Engineer: The target is a SpoIIAA-like protein from Oceanibaculum: MTGRDDDASDRAQARQANDNRSSEIIVSGSADNRVTLSVTGDLLFITVENEAGLSDVRACLQEALSRGMVRTNMLTLVDATRFHGIVEWEVLYDIVKLAPWGSAPPPESRVAYVARDGFFFQLVKIAASIFPRANHRLFTDRLEALDWLREAQLSA
The starting minibinder is: MDEPFTEEEIKEIFRLMDEEMNSPTMQKVKKEWKKKGIKKASQNQFYIKKFEEIMSKVREKRNQ

Predicted structure:
Amino acid sequence: MTGRDDDASDRAQARQANDNRSSEIIVSGSADNRVTLSVTGDLLFITVENEAGLSDVRACLQEALSRGMVRTNMLTLVDATRFHGIVEWEVLYDIVKLAPWGSAPPPESRVAYVARDGFFFQLVKIAASIFPRANHRLFTDRLEALDWLREAQLSA
Amino acid sequence: MDEPFTEEEIKEIFRLMDEEMNSPTMQKVKKEWKKKGIKKASQNQFYIKKFEEIMSKVREKRNQ
């Protein structure tokens, strides 16, 4: 048994990142209850399906950060139109600490939420209070959400 | 709009929320929800209301 497992892990991580360049999607959860994270055109997309929750969001964000796919204050669309689960409040603090929306200032970060359930109105207000480094807004129309995010890109 | 919460305030909000969610009262509420088949959207609304109440308490402490 050798004590050099760390070196092999480092090479595997580098090889994995190189091999995954054509696969810019991270998934956590089950086939039915899943979170999908992707980056396209400098926008971060997070889709939450069915009963997937913040634990799967946290897992996707941790992996994306480790791969260098995301940075602080990234313009983000959260699609929760198919979400029917429970908000896992105990996990939300861990997401606050991951810092893509919570620690670094530039003034132009935006997080758009696309959802239909009425409780999302208050949830987005809470997000604004605990992730104050970004502007948070709720939409029912995905295209309006994308337009709002693109305004910030053009202003940069 | 209200000033953003500090890191210490956010930590306190989540501590209080954990305390509430683990309380005997909350255990009884969850048991009754399961018995009555309360929809998850309604459960989320209840959690949100509790979180907002806790945020208000922490905000009041900062306001002199």

Analyst: All the structures and binding outcomes here are computed predictions, not measurements.

Engineer: The first step changes the binder's Q to M at position 45, Y to L at 47 and E to F at 52. What happens?

Analyst: In helix 3, Q45 touches the target's F119, Y47 its W89, and E52 its Q122 and I126. Predicted affinity increases, making this the best design so far. Those contacts persist, while M45 adds target Q122 and F52 adds K125. More nonpolar packing probably helps, though no single replacement can be credited.

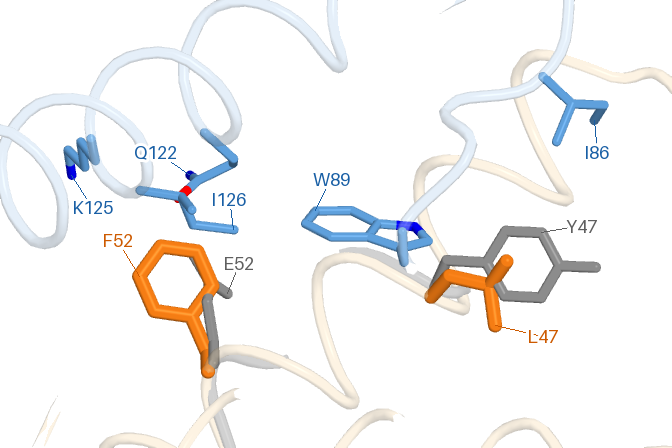
E to F at position 52 and Y to L at 47 (old gray, new orange), with target W89, K125 and I126 in blue. Here and below, any dashes link polar atoms that lie close in one sampled model; the description keeps to bonds found in a majority of the models.

Engineer: From there, F to M at position 5 and I to L at 10?

Analyst: Loop residue F5 meets target S129; I10, in helix 1, meets Y93 and I130. The variant scores below the best design so far. M5 keeps its contact, but L10 loses target Y93, possibly loosening helix 1.

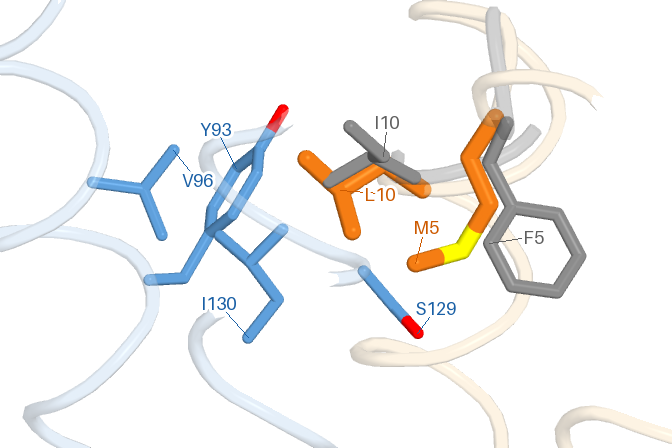
I to L at position 10 and F to M at 5, near target Y93, S129 and I130.

Engineer: E to D at position 7, K to R at 40, I to Q at 48 and M to L at 55?

Analyst: E7 has no steady contact. K40 forms a salt bridge with target E51, I48 nestles among W89, F119, L123 and I126, and M55 grazes I126 and S129. Predicted affinity decreases sharply. R40 keeps the bridge, but L55 disengages and Q48 loses target L123 and I126. A polar amide probably suits that hydrophobic patch poorly.

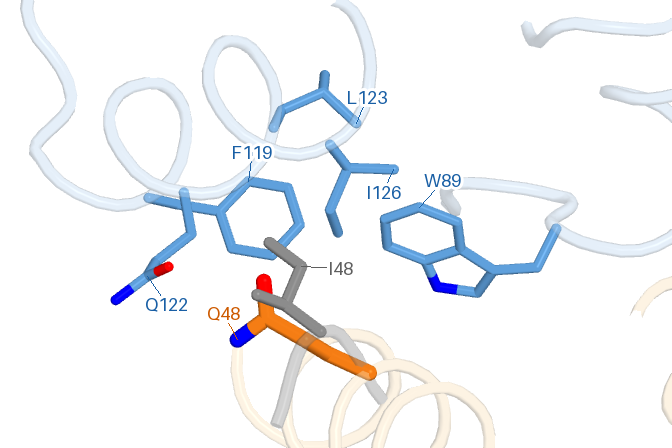
I to Q at position 48, among target W89, F119, L123 and I126.

Engineer: What about F to N at position 5, K to L at 40, I to F at 48 and F to M at 51?

Analyst: F5 touches target S129, K40 pairs with E51, I48 occupies the hydrophobic patch, and F51 meets W89, I126 and I130. This is far inferior by the score. N5 hydrogen-bonds to the target's S129 backbone and F48 reaches further, but the salt bridge goes and M51 loses I130. Those losses, or crowding by F48, may be responsible.

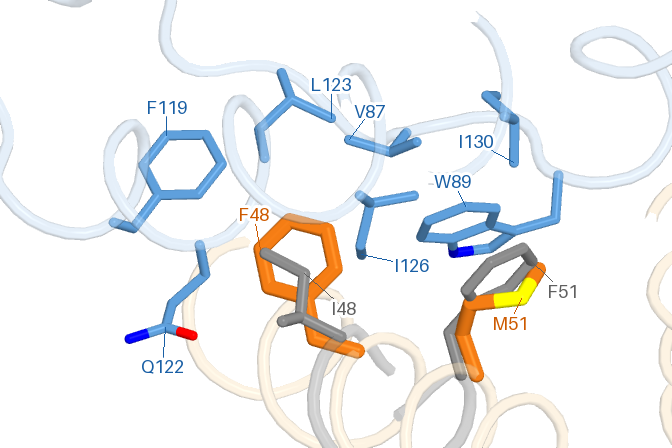
I to F at position 48 and F to M at 51, near target W89, I126 and I130.

Engineer: L to E at position 16, N to P at 44 and F to P at 52?

Analyst: L16 has no steady partner, N44 hydrogen-bonds to the backbone of target G85 and V87, and F52 covers Q122, K125 and I126. By the model, this is much less likely to bind. No reliable pose emerges. Prolines probably disrupt helix 3, besides removing N44's amide.

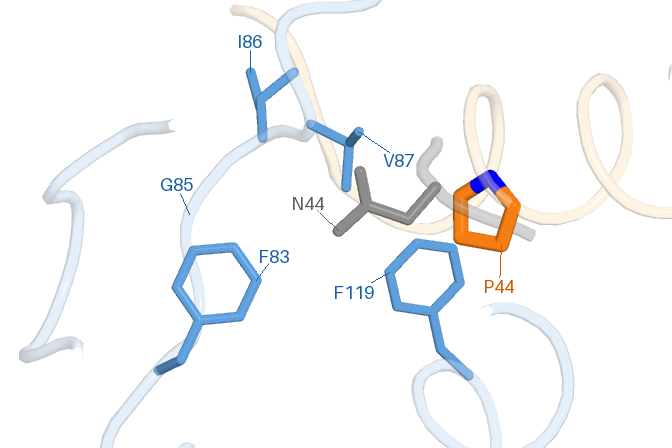
N to P at position 44, beside target G85, I86 and V87.

Engineer: P to L at position 4 and K to W at 40?

Analyst: P4 rests on target P132; K40 bridges to E51 and lies against G85 and I86. The pair is predicted to be damaging. L4 keeps its contact, while W40 shifts to target F83, H84, D117 and F119, perhaps too bulky for lysine's place.

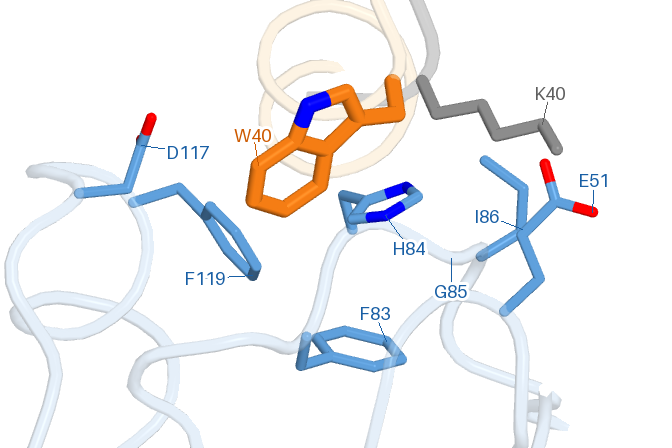
K to W at position 40, with target E51, F83, H84 and F119.

Engineer: N to A at position 44 and L to M at 47?

Analyst: N44 bonds to the target's loop backbone, and L47 touches W89. The variant scores far below the best design so far. M47 still meets target W89, but A44 retains only F119. The lost hydrogen bonds are the likeliest cause.

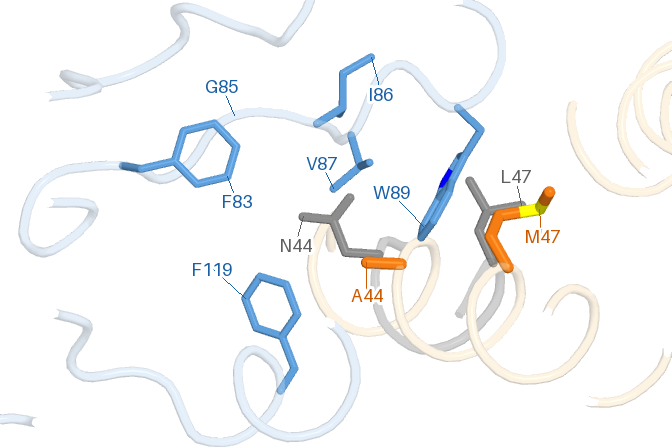
N to A at position 44 and L to M at 47, near target G85, V87 and W89.

Engineer: F to P at position 52 and M to L at 55?

Analyst: F52 covers target Q122, K125 and I126, while M55 brushes I126 and S129. Predicted affinity decreases greatly. P52 makes no lasting contact, and L55 only skims target S129. Proline removes the aromatic packing and may kink the helix.

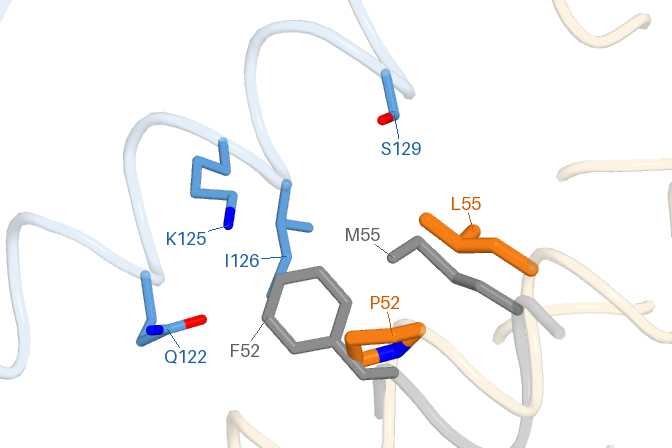
F to P at position 52 and M to L at 55, by target K125, I126 and S129.

Engineer: F to V at position 14, M to W at 17, K to Y at 40 and N to I at 44?

Analyst: F14 contacts target L92, Y93, V96 and I130, and M17 contacts W89; K40 and N44 hold the target's loops. This is predicted to be severely damaging. The binder cannot be placed with confidence, so contacts explain little, though losing N44 is a plausible cause.

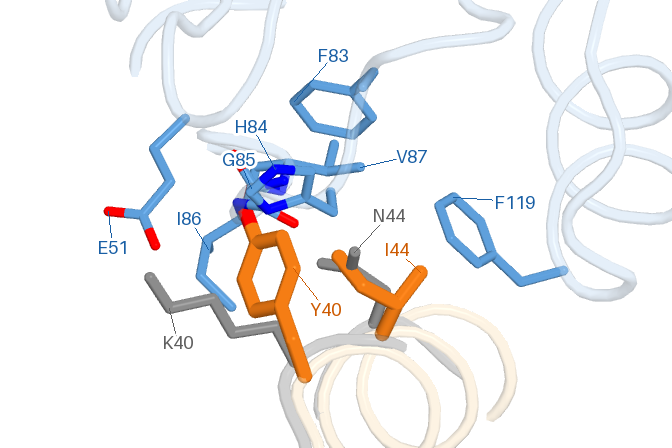
K to Y at position 40 and N to I at 44, overlaid on the earlier pose near target E51 and G85.

Engineer: F to I at position 5, I to L at 10 and F to W at 14?

Analyst: F5 touches target S129, while I10 and F14 both reach Y93 and I130. The result is far inferior by the score. I5 keeps its contact, but neither L10 nor W14 reaches target I130. The larger ring shifts toward W89 and may displace helix 1.

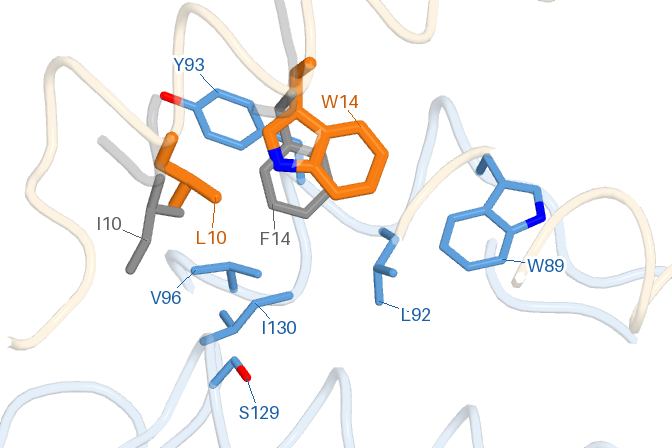
F to W at position 14 and I to L at 10, near target W89, Y93 and I130.

Engineer: M to S at position 1 and K to Y at 40?

Analyst: M1 has no steady contact; K40 has its salt bridge to target E51. By the model, this is more likely to bind, and both replacements carry forward. Y40 lies against target E51, G85 and I86. Since S1 stays unengaged, the ring's packing probably more than repays the lost bridge.

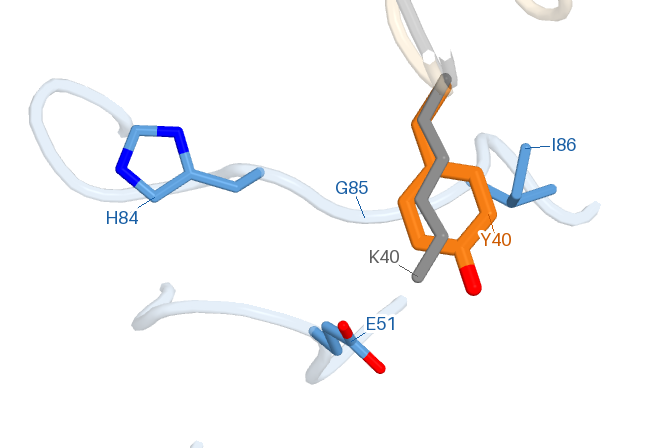
K to Y at position 40, with target E51, G85 and I86.

Engineer: I to M at position 13, A to S at 41 and F to Y at 46?

Analyst: Only A41 steadily touches the target, at F119. The replacements are predicted to be tolerated, scoring about the same, and are not kept. S41 preserves that contact and the others remain unengaged, which may explain the tie.

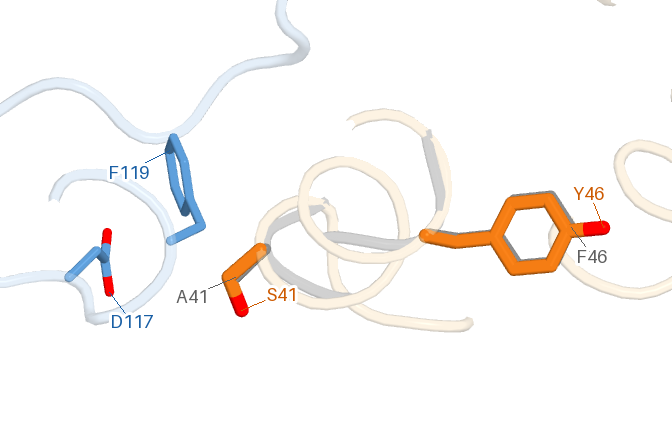
A to S at position 41 and F to Y at 46, with target D117 and F119.

Engineer: I to M at position 10, N to Y at 44 and L to Y at 47?

Analyst: I10 meets target Y93 and I130, N44 the loop backbone, and L47 the W89 ring. Predicted affinity decreases steeply. No dependable complex appears; tyrosine is probably too large to reproduce N44's hydrogen bonds.

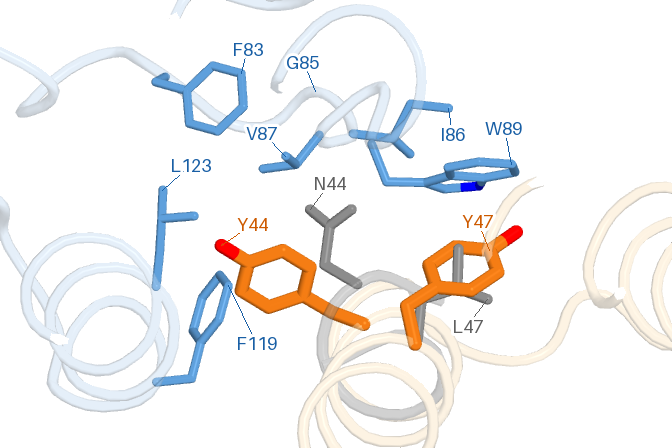
N to Y at position 44 and L to Y at 47, near target G85, V87 and W89.

Engineer: Y to K at position 40, M to Q at 45, L to Y at 47 and F to E at 52?

Analyst: These restore starting residues. Y40 currently contacts the target's loops, M45 its F119 and Q122, L47 its W89, and F52 its Q122, K125 and I126. The variant scores below the best design so far. The salt bridge returns, but Q45 makes only glancing contact and E52 keeps just target I126, suggesting packing matters more here.

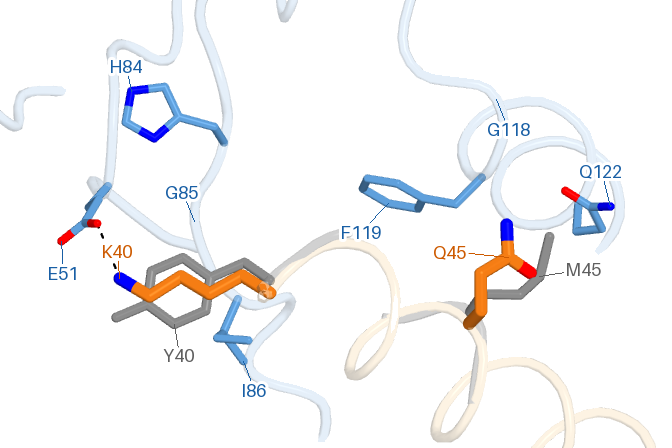
Y to K at position 40 and M to Q at 45, near target E51, F119 and Q122.

Engineer: Y to H at position 40, Q to N at 43 and I to L at 48?

Analyst: Y40 and Q43 share target I86, and I48 fills the hydrophobic patch. This is predicted to be strongly damaging. H40 keeps tyrosine's contacts, but N43 scarcely reaches target I86, and L48 loses W89, L123 and I126. Shape seems to matter at 48 as well as hydrophobicity.

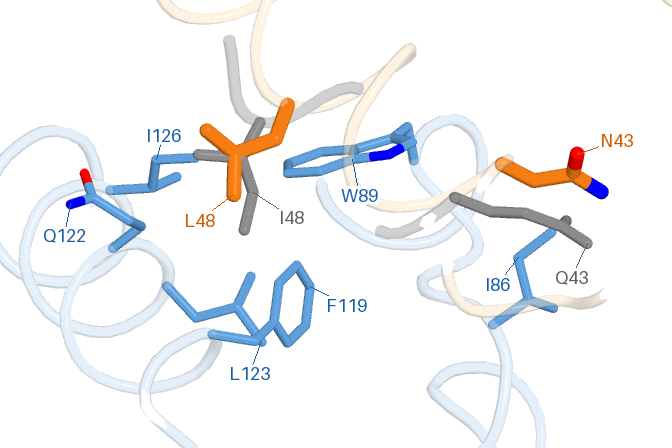
I to L at position 48 and Q to N at 43, with target I86, W89 and L123.

Engineer: F to L at position 5, M to A at 17, Y to Q at 40 and N to F at 44?

Analyst: F5 meets target S129, M17 meets W89, and Y40 and N44 share G85 and I86. By the model, binding is far less likely. The placement is uncertain, but the result fits a need for N44.

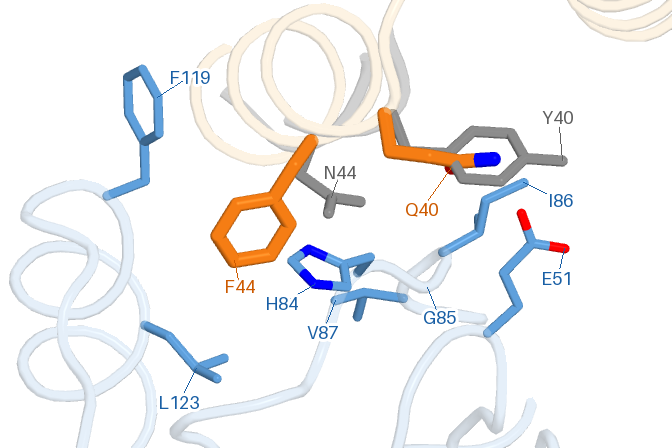
N to F at position 44 and Y to Q at 40, near target E51, G85 and V87.

Engineer: I to L at position 10, K to I at 11, L to M at 47 and R to L at 59?

Analyst: I10 touches target Y93 and I130, K11 touches Y93, L47 touches W89, and R59 has no steady partner. This is superior by the score and becomes the best design so far. L10 keeps only target I130, I11 and M47 retain their partners, and L59 stays unengaged. Binder P4 and M21 gain P132 and W89 respectively, while F14 and F51 lose I130. Nonpolar packing around Y93 and W89 may help, but L10 and M47 also appear in losing variants, so credit is unclear.

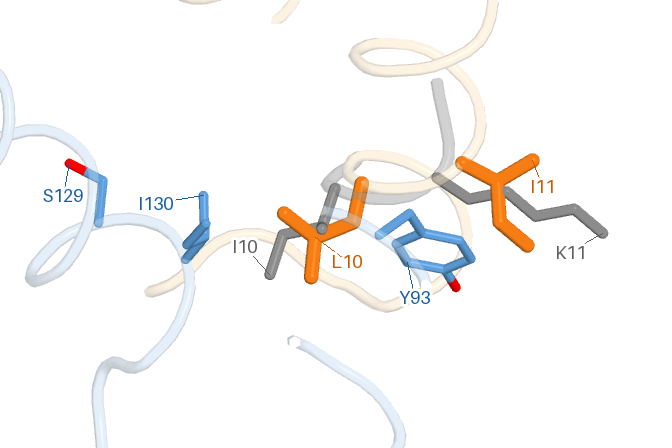
I to L at position 10 and K to I at 11, by target Y93 and I130.

Engineer: P to V at position 4, D to N at 18, I to R at 48 and F to W at 51?

Analyst: P4 meets target P132, D18 has no steady contact, and I48 and F51 share W89 and I126. Predicted affinity decreases sharply. No trustworthy pose results, plausibly because arginine brings a charge into the hydrophobic patch.

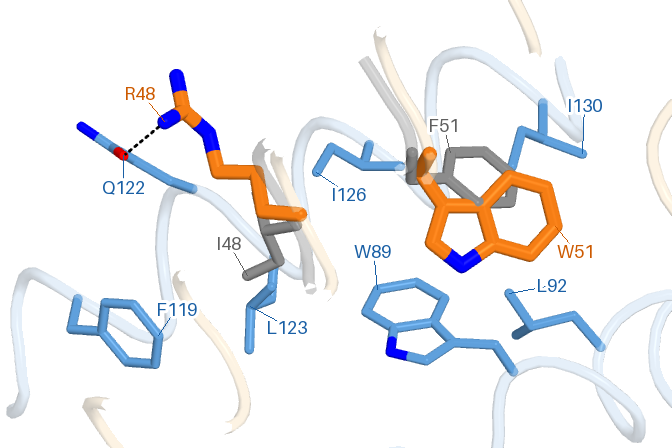
I to R at position 48 and F to W at 51, among target W89, L123 and I126.

Engineer: Which design is best overall?

Analyst: The one combining steps 1, 11 and 17, which scores far above the start and has a confidently predicted interface: SDEPFTEEELIEIFRLMDEEMNSPTMQKVKKEWKKKGIKYASQNMFMIKKFFEIMSKVLEKRNQ

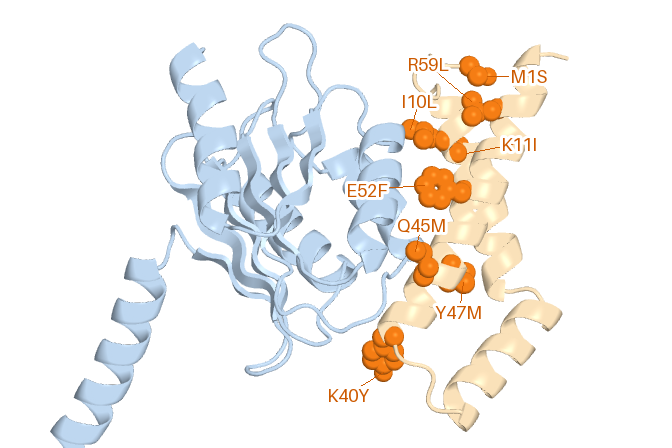
The final complex, target pale blue and binder pale orange, with side chains changed from the start as orange spheres.

Engineer: What does this target want from a binder?

Analyst: The predictions favor two anchors in helix 3: asparagine at 44, bonding to the backbone of target G85 and V87, and isoleucine at 48, fitting among W89, F119, L123 and I126. Every variant replacing either scores far lower, though always alongside other replacements.

Around them, the predictions favor aromatic and nonpolar packing: Y40 on the target's loops, M45 on its F119, M47 and F51 on its W89, F52 on its I126, and I11 and F14 on its Y93. They disfavor proline in helix 3, polar, charged or reshaped side chains at 48, and probably tryptophan at 14 or 40.